Target, a tetratricopeptide repeat protein from Cyanobacteriota: MSQIQEKHTTAMDLAEAGFTAKLQGNLEQASQLIREAFENEQAAAELIAHQLDAEPSRSILHRSAATLAVDCGEFKAAERLIATALSGNPPEQIAEELKDLFIKINLRPYLERNGINIDNEKINALILKSK

Starting design, a 68-residue minibinder: QKSDKILTEVDLKEDINYITTPFERLLEYLKESGNAEEAFEEYKEIFKDSKRGLRMLEVLKEVYKKKN

This is the structural model for those sequences.
Amino acid sequence: MSQIQEKHTTAMDLAEAGFTAKLQGNLEQASQLIREAFENEQAAAELIAHQLDAEPSRSILHRSAATLAVDCGEFKAAERLIATALSGNPPEQIAEELKDLFIKINLRPYLERNGINIDNEKINALILKSK
Amino acid sequence: QKSDKILTEVDLKEDINYITTPFERLLEYLKESGNAEEAFEEYKEIFKDSKRGLRMLEVLKEVYKKKN
């Protein structure tokens, strides 16, 4: 098992444990496990970042790392991961998912800068409906 | 979807993105007082090839049963 695959597997195990803890109401434990998952997936993404022809793995690792970053409130890290993936050769479906995630991160700040106040539930409903 | 030998087909299917997105839809449906039993059966089919998805679905079913 490669170092990239090992870190990804660890991250997915931690993410499952973290989201499971969240379902059970153990929010502090969930937050810690999800952050550890993010750290491992980010490391896997960093290891593959310069292998532009390693698709779909390169784009999948960046997508999952960016998703976990958002879950941790690490929005600048999420944007950096999305930009790194989009600057390469992501498969069309994954590229669209990365763009959707970028929109999800930035829609509320954009609307607020333009004097519109909208809650997260309406933003999430819009994103799910567009899919 | 072509494997590049870094991640396997199992790794691709067990990726957290393929679990959390459908799961968010299920959670929203249950919040709106949908038909929980039918929804759980539908999502069992959606996650049929995802061991993580099925494990998380079972946890949700247990949490939902305690609340209702």

The site is mostly helical. The binder's N-terminal loop lies near target Ile4, His8 and Ser57, its second helix near Phe19 and Arg63, and its fourth helix along Glu16 to Gln24. All structures and binding outcomes here are model predictions, not measurements.

Each design is compared with the parent sequence, the best so far, and its swaps carry forward only if it improves on that parent. Swapped residues belong to the binder, and the residues they touch belong to the target.

Design 1. What follows from I6L, L12I, K31M and V59L? Ile6 packs against target Ile4, Ile48 and Ser57, Leu12 against Ile60, and Val59 against Thr20, Leu23 and Gln24. Lys31 grazes Glu121.

Result: The modelled interaction gets much weaker. Leu6 keeps only Ile48, Leu59 loses Gln24, and binder Asp4 loses its hydrogen bonds, suggesting a loosened N-terminal loop.

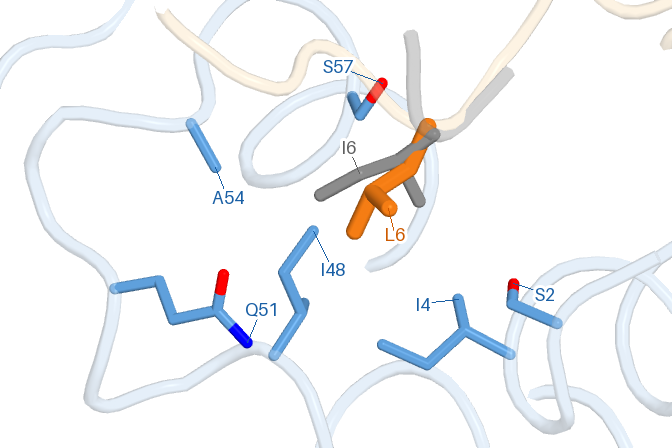
I6L near target Ile4, Ile48 and Ser57, with the old side chain gray, the new one orange and target residues blue. Here and below, any dashes link polar atoms that lie close in one sampled model; a bond that most other predictions lack is treated as absent in the text.

Design 2. How do L7S, D15S, Y18W and V63Q fare? Leu7 nestles among target His8, Ser57, Ile60 and Leu61. Asp15 bonds to Arg63 and Ser64, Tyr18 brushes Arg63, and Val63 meets Gln24.

Result: The predicted effect is negative, and the binder shifts. Ser7 has no stable contact and Ser15 forms no salt bridge, so lost nonpolar bulk and lost charge may both matter.

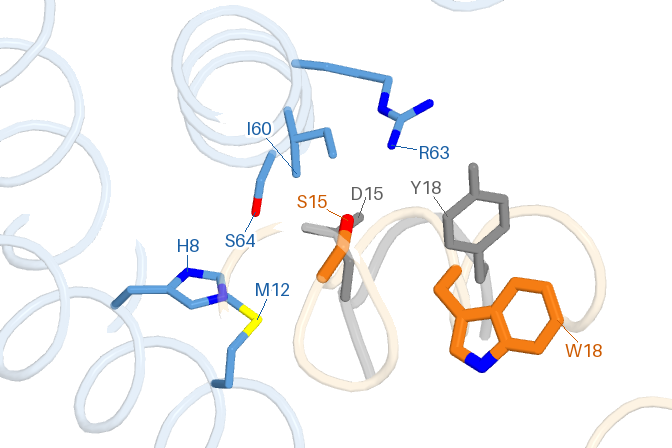
D15S and Y18W near target Met12, Ile60, Arg63 and Ser64.

Design 3. What about I16T and T20A? Ile16 rests on target Met12, Ala15 and Phe19, and Thr20 on Phe19.

Result: The pair is predicted to weaken binding. Ala20 still touches Phe19, but Thr16 moves to Ser64, Thr67 and Leu68. Its hydrogen bonding to Ser64 may not repay leaving the Met12 patch.

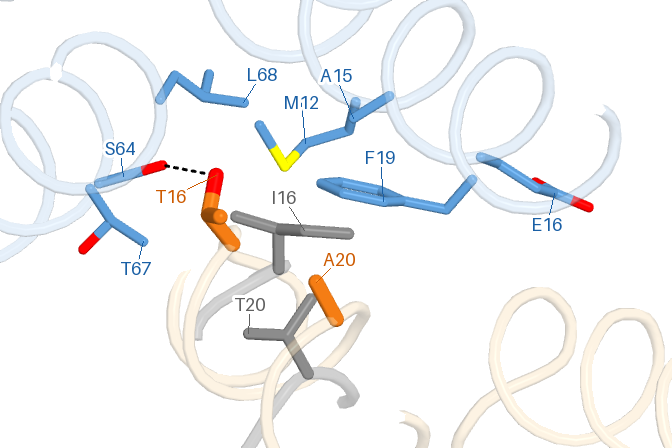
I16T and T20A near target Met12, Phe19, Ser64 and Thr67.

Design 4. What happens with I6L, L7N, I16V and R52W? The first three positions supply nonpolar packing around target Ile4, Ile60 and Met12, while Arg52 forms salt bridges with Asp13 and Glu16.

Result: This set is predicted to be strongly deleterious. The binder cannot be placed reliably, so no new contacts can be read. Removing a leucine and a positive charge together is a plausible cause.

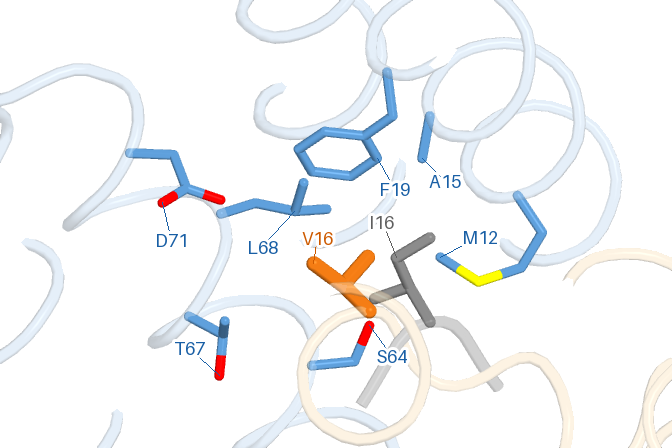
I16V near target Met12, Ala15 and Phe19.

Design 5. What do Q1F, L12V, R25F and V63F do? Gln1 has no lasting partner, Leu12 touches target Ile60, Arg25 skims Leu128 and Lys131, and Val63 touches Gln24.

Result: The modelled interaction gets weaker. Phe1 reaches Pro56, Pro91, Gln93 and Ile94, and Phe25 rests on Leu128, but binder Asn17 loses Arg63 and Thr67. Added aromatic packing at the edges may not offset that central loss.

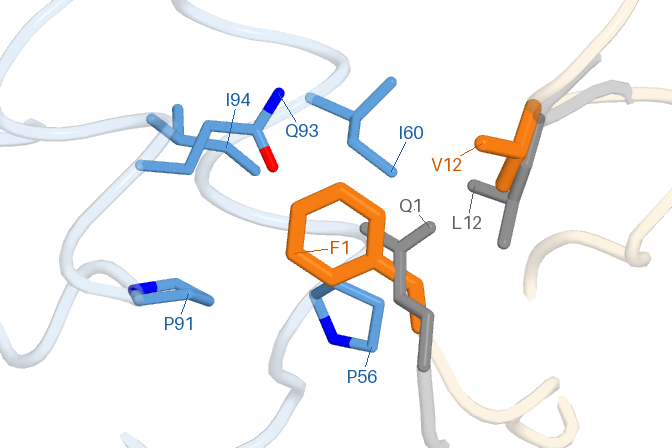
Q1F and L12V near target Pro56, Ile60, Pro91 and Ile94.

Design 6. How does the binder respond to F23Y and E24D? Phe23 lies against target Leu23, and Glu24 has no regular contact.

Result: The swaps are predicted to be neutral. Tyr23 adds Phe19 and Asp24 forms a salt bridge with Lys22, while binder Ile16 loses Met12. Gains and losses may cancel.

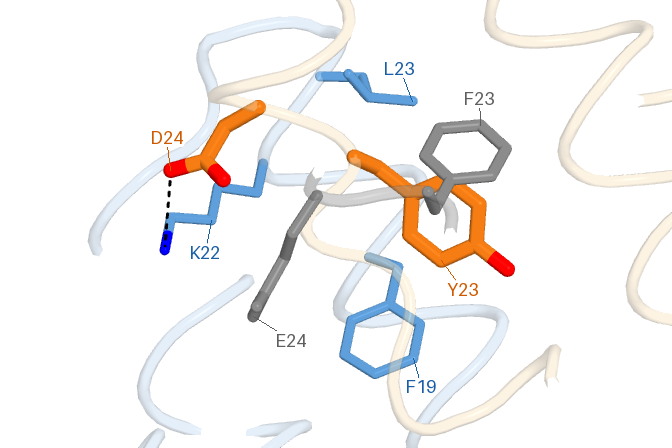
F23Y and E24D near target Phe19, Lys22 and Leu23, with the old binder overlaid on the new pose.

Design 7. What comes of I6V and N17T? Ile6 contacts target Ile4, Ile48 and Ser57, while Asn17 touches Arg63 and hydrogen-bonds to Thr67.

Result: Predicted binding is about unchanged. Valine, branched like isoleucine, keeps the same partners. Thr17 makes only glancing contact, perhaps offset by binder Tyr18 settling on Arg63.

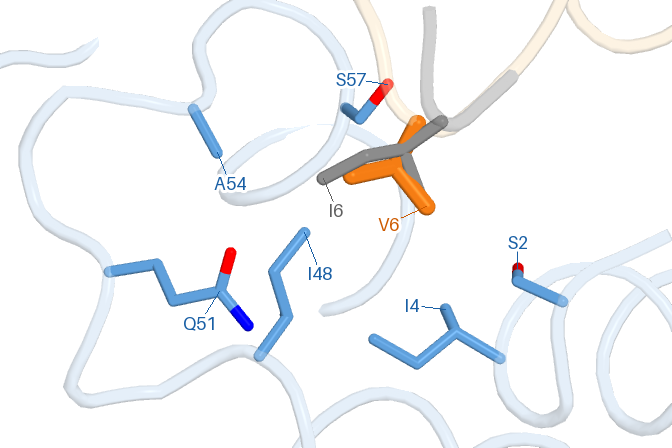
I6V near target Ile4, Ile48 and Ser57.

Design 8. What is the effect of T8I, I16H, R52S and M56L? Thr8 grazes target Gln5, Ile16 covers the Met12 patch, Arg52 pairs with Asp13 and Glu16, and Met56 leans on Glu16.

Result: The predicted effect is strongly negative, with a shifted pose. His16 bonds to Asp71 and Leu56 adds Phe19 and Thr20, but Ser52 offers Glu16 only a hydrogen bond. The missing salt bridges probably contribute.

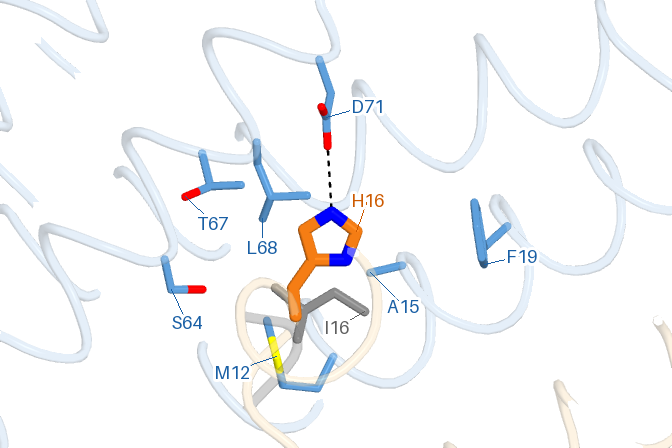
I16H near target Met12, Ala15, Leu68 and Asp71.

Design 9. How do L7A, D11Q, R55V and M56K turn out? Leu7 sits by target Ile60 and Leu61, and Asp11 by Gln5 and His8. Arg55 forms a salt bridge with Glu16, which Met56 also touches.

Result: They are predicted to weaken binding greatly, and no reliable pose emerges. Trimming Leu7 and removing Arg55's charge could undermine separate parts of the interface.

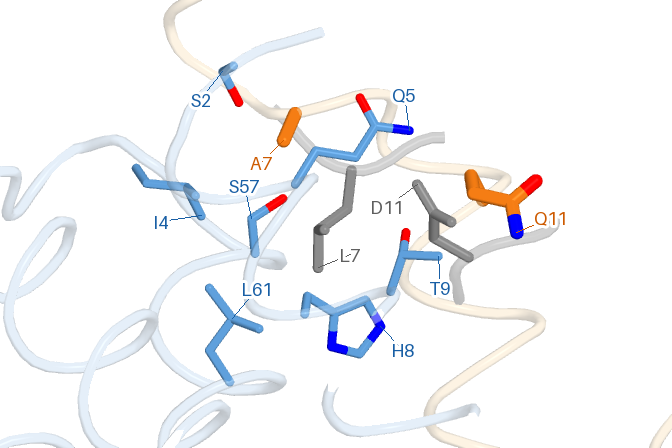
L7A and D11Q near target Gln5, His8, Ser57 and Leu61.

Design 10. What follows from L7M, T8I, D15E and R52H? Leu7 packs around target Ile60, Thr8 brushes Gln5, Asp15 pairs with Arg63, and Arg52 with Asp13 and Glu16.

Result: The modelled interaction gets far weaker, and the binder moves. Glu15 keeps its salt bridge, but Met7 finds no stable contact. His52, probably uncharged, forms no salt bridges. Either loss could explain the decline.

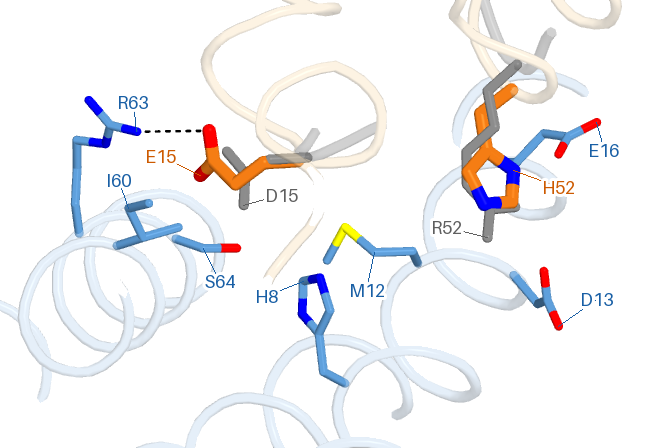
R52H and D15E near target Asp13, Glu16, Arg63 and Ser64.

Design 11. What about Q1E and E14M? Gln1 has no consistent contact, and Glu14 only skims target Met12.

Result: The pair is predicted to be deleterious. Neither position gains or loses a partner, and the contacts offer no clear explanation.

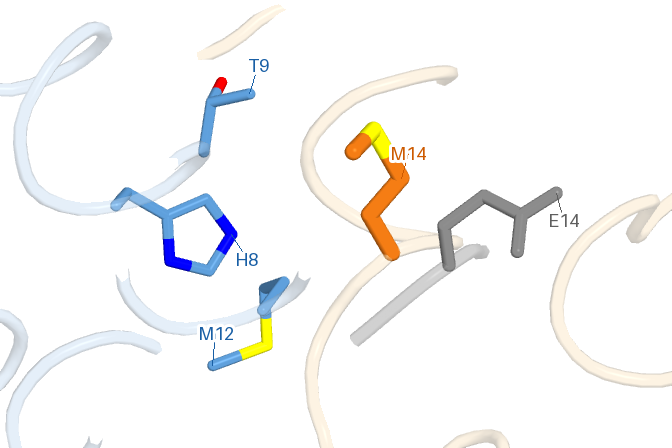
E14M near target His8, Thr9 and Met12.

Design 12. What do N17D, Y18I, L27K and R52H do? Asn17 contacts target Arg63 and Thr67, and Arg52 pairs with Asp13 and Glu16. Tyr18 grazes Arg63, and Leu27 grazes Leu23.

Result: The predicted effect is negative. Asp17 gains a salt bridge with Arg63 but sits near the like-charged Glu97, and His52 again forms none. Poorer charge matching is a likely reason.

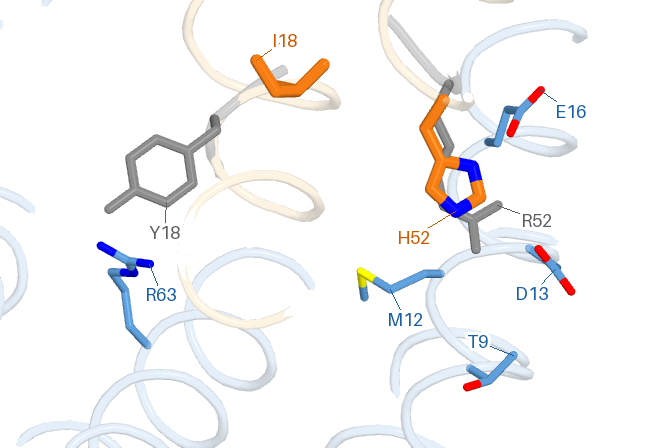
R52H and Y18I near target Asp13, Glu16 and Arg63.

Design 13. How do L7I, Y18N, E24T and V63I fare? Leu7 fits among target His8, Ser57, Ile60 and Leu61, Tyr18 brushes Arg63, Glu24 has no firm partner, and Val63 meets Gln24.

Result: The modelled interaction gets weaker, and the pose changes. Ile7 holds no stable contact despite matching leucine in size, which suggests that shape matters here.

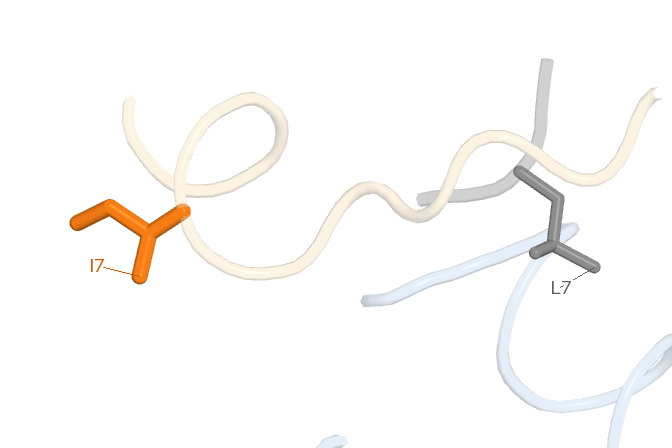
L7I, with the old binder overlaid on the new pose and no target residue close enough to draw.

Design 14. What happens with E24Q and V63L? Glu24 has no lasting contact, and Val63 rests on target Gln24.

Result: The predicted effect is neutral. Leu63 reaches target Leu23 as binder Val59 and Leu60 lose it, so the packing seems merely redistributed.

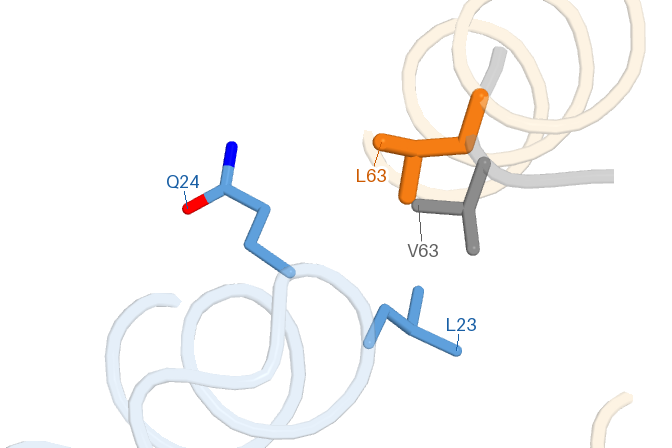
V63L near target Leu23 and Gln24.

Design 15. What comes of S3P, F23L, E38A and K67N? Of the old residues, only Phe23 has a steady contact, with target Leu23.

Result: The set is predicted to strengthen binding and becomes the parent sequence. Pro3 grazes Asp53 and Glu55, and the other new residues make no stable contact. Binder Tyr18 now hydrogen-bonds to Arg63, and Ile16 adds Glu16. The benefit may be indirect, perhaps from proline stiffening the loop, but no swap is isolated.

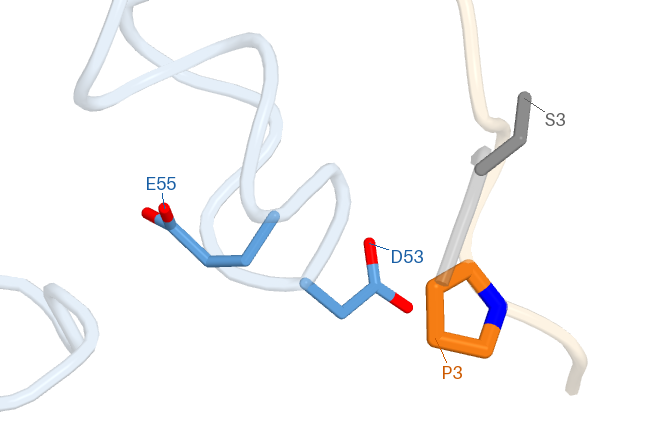
S3P near target Asp53 and Glu55, with the old binder overlaid on the new pose.

Design 16. What is the effect of I16L and L60Q? Ile16 now touches target Met12, Ala15, Glu16 and Phe19, and Leu60 touches Leu23.

Result: The swaps are predicted to be deleterious. Leu16 trades Glu16 for Leu68, and binder Tyr18 stops packing on Arg63. Gln60 stays against target Leu23, where a polar amide probably fits less well.

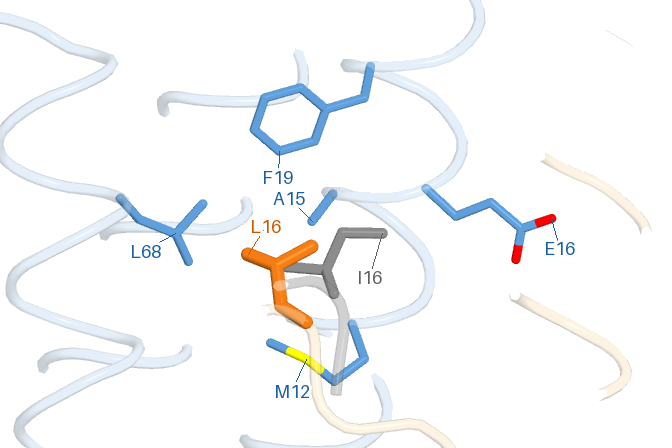
I16L near target Met12, Glu16, Phe19 and Leu68.

Design 17. How do I16T and N17T turn out? Ile16 covers target Met12, Ala15, Glu16 and Phe19, and Asn17 rests on Thr67.

Result: The modelled interaction gets stronger, making this the parent sequence. Thr16 stays on the Met12 patch and hydrogen-bonds to the Met12 backbone. Thr17 bonds to Arg63 and Ser64 and packs on Thr67 and Leu68. Threonine's hydroxyl and methyl seem to suit this mixed surface. Neither swap brought a gain in designs 3 and 7, so the pairing or the new background probably matters.

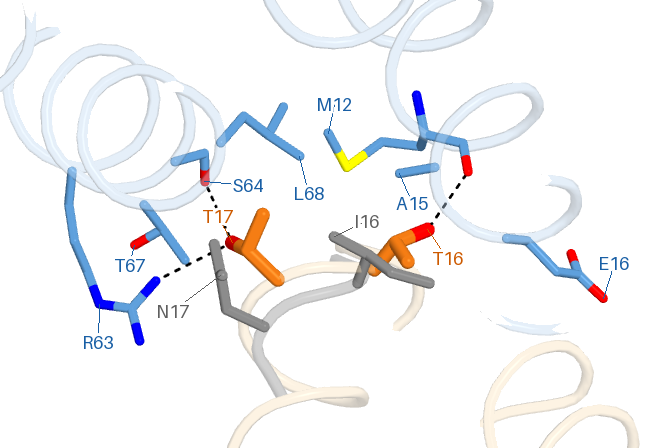
I16T and N17T near target Met12, Arg63, Ser64 and Thr67.

Design 18. What about I6V and L60V? Ile6 contacts target Ile4, Gln5 and Ile48, and Leu60 contacts Leu23.

Result: The pair is predicted to be neutral. Val6 loses Ile48 but keeps Ile4 and Gln5, while Val60 and binder Leu27 pick up Phe19. Shorter nonpolar side chains appear tolerable here.

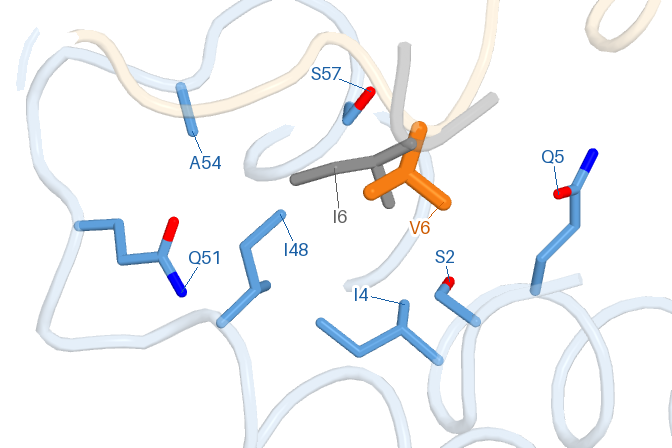
I6V near target Ile4, Gln5 and Ile48.

Design 19. What follows from L7F, D11V, T16V and R52K? Leu7 packs on target His8, Ser57, Ile60 and Leu61, and Asp11 skims Gln5 and His8. Thr16 and Arg52 both bond to the Met12 backbone, and Arg52 pairs with Asp13 and Glu16.

Result: These swaps are predicted to weaken binding, and the binder shifts. Lys52 keeps the salt bridges, but neither it nor Val16 bonds to Met12. Phe7 touches only Gln5 and Ser57, and binder Ile6 loses its contacts, suggesting that the ring fits poorly.

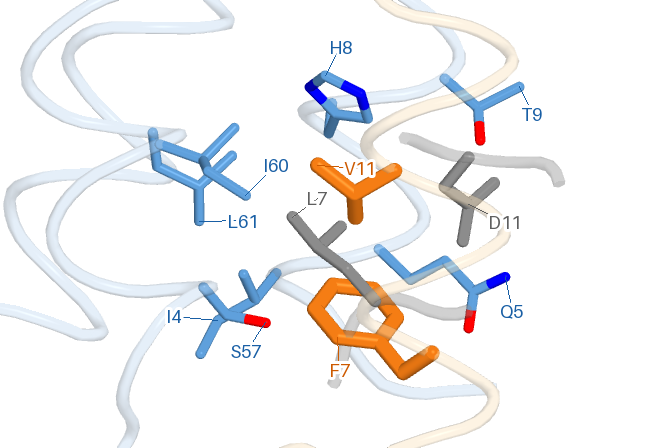
L7F and D11V near target Gln5, His8, Ser57 and Ile60.

The best sequence is design 17, which carries S3P, I16T, N17T, F23L, E38A and K67N and has a confidently predicted interface: QKPDKILTEVDLKEDTTYITTPLERLLEYLKESGNAEAAFEEYKEIFKDSKRGLRMLEVLKEVYKKNN

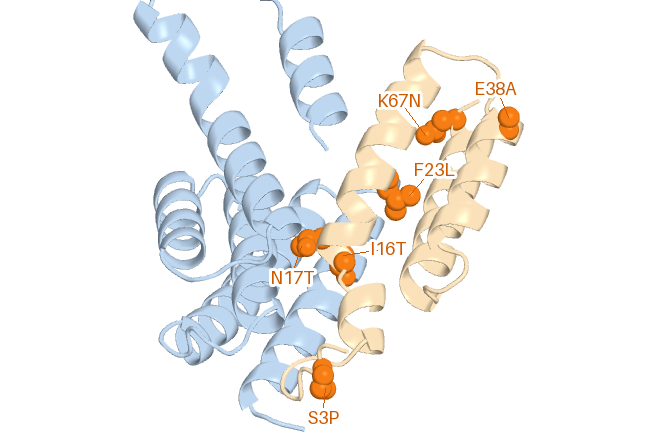
The final complex, with the target pale blue, the binder pale orange and side chains that differ from the start as orange spheres.

For this target, the predictions favor leucine at binder position 7, against target His8, Ser57, Ile60 and Leu61, and arginine at 52, against Asp13 and Glu16. Every design that replaces either fares worse, although always alongside other swaps. The best design also keeps Asp15 by target Ser64 and Arg55 by Glu16, and places threonines at 16 and 17 to combine packing with hydrogen bonds to Met12, Arg63 and Ser64.

Isoleucine or valine suits binder position 6, and modest nonpolar side chains suit 60 and 63, near target Phe19 and Leu23. The predictions argue against reshaping Leu7, removing positive charge opposite the acidic patch, or relying on extra aromatic contacts at the edges.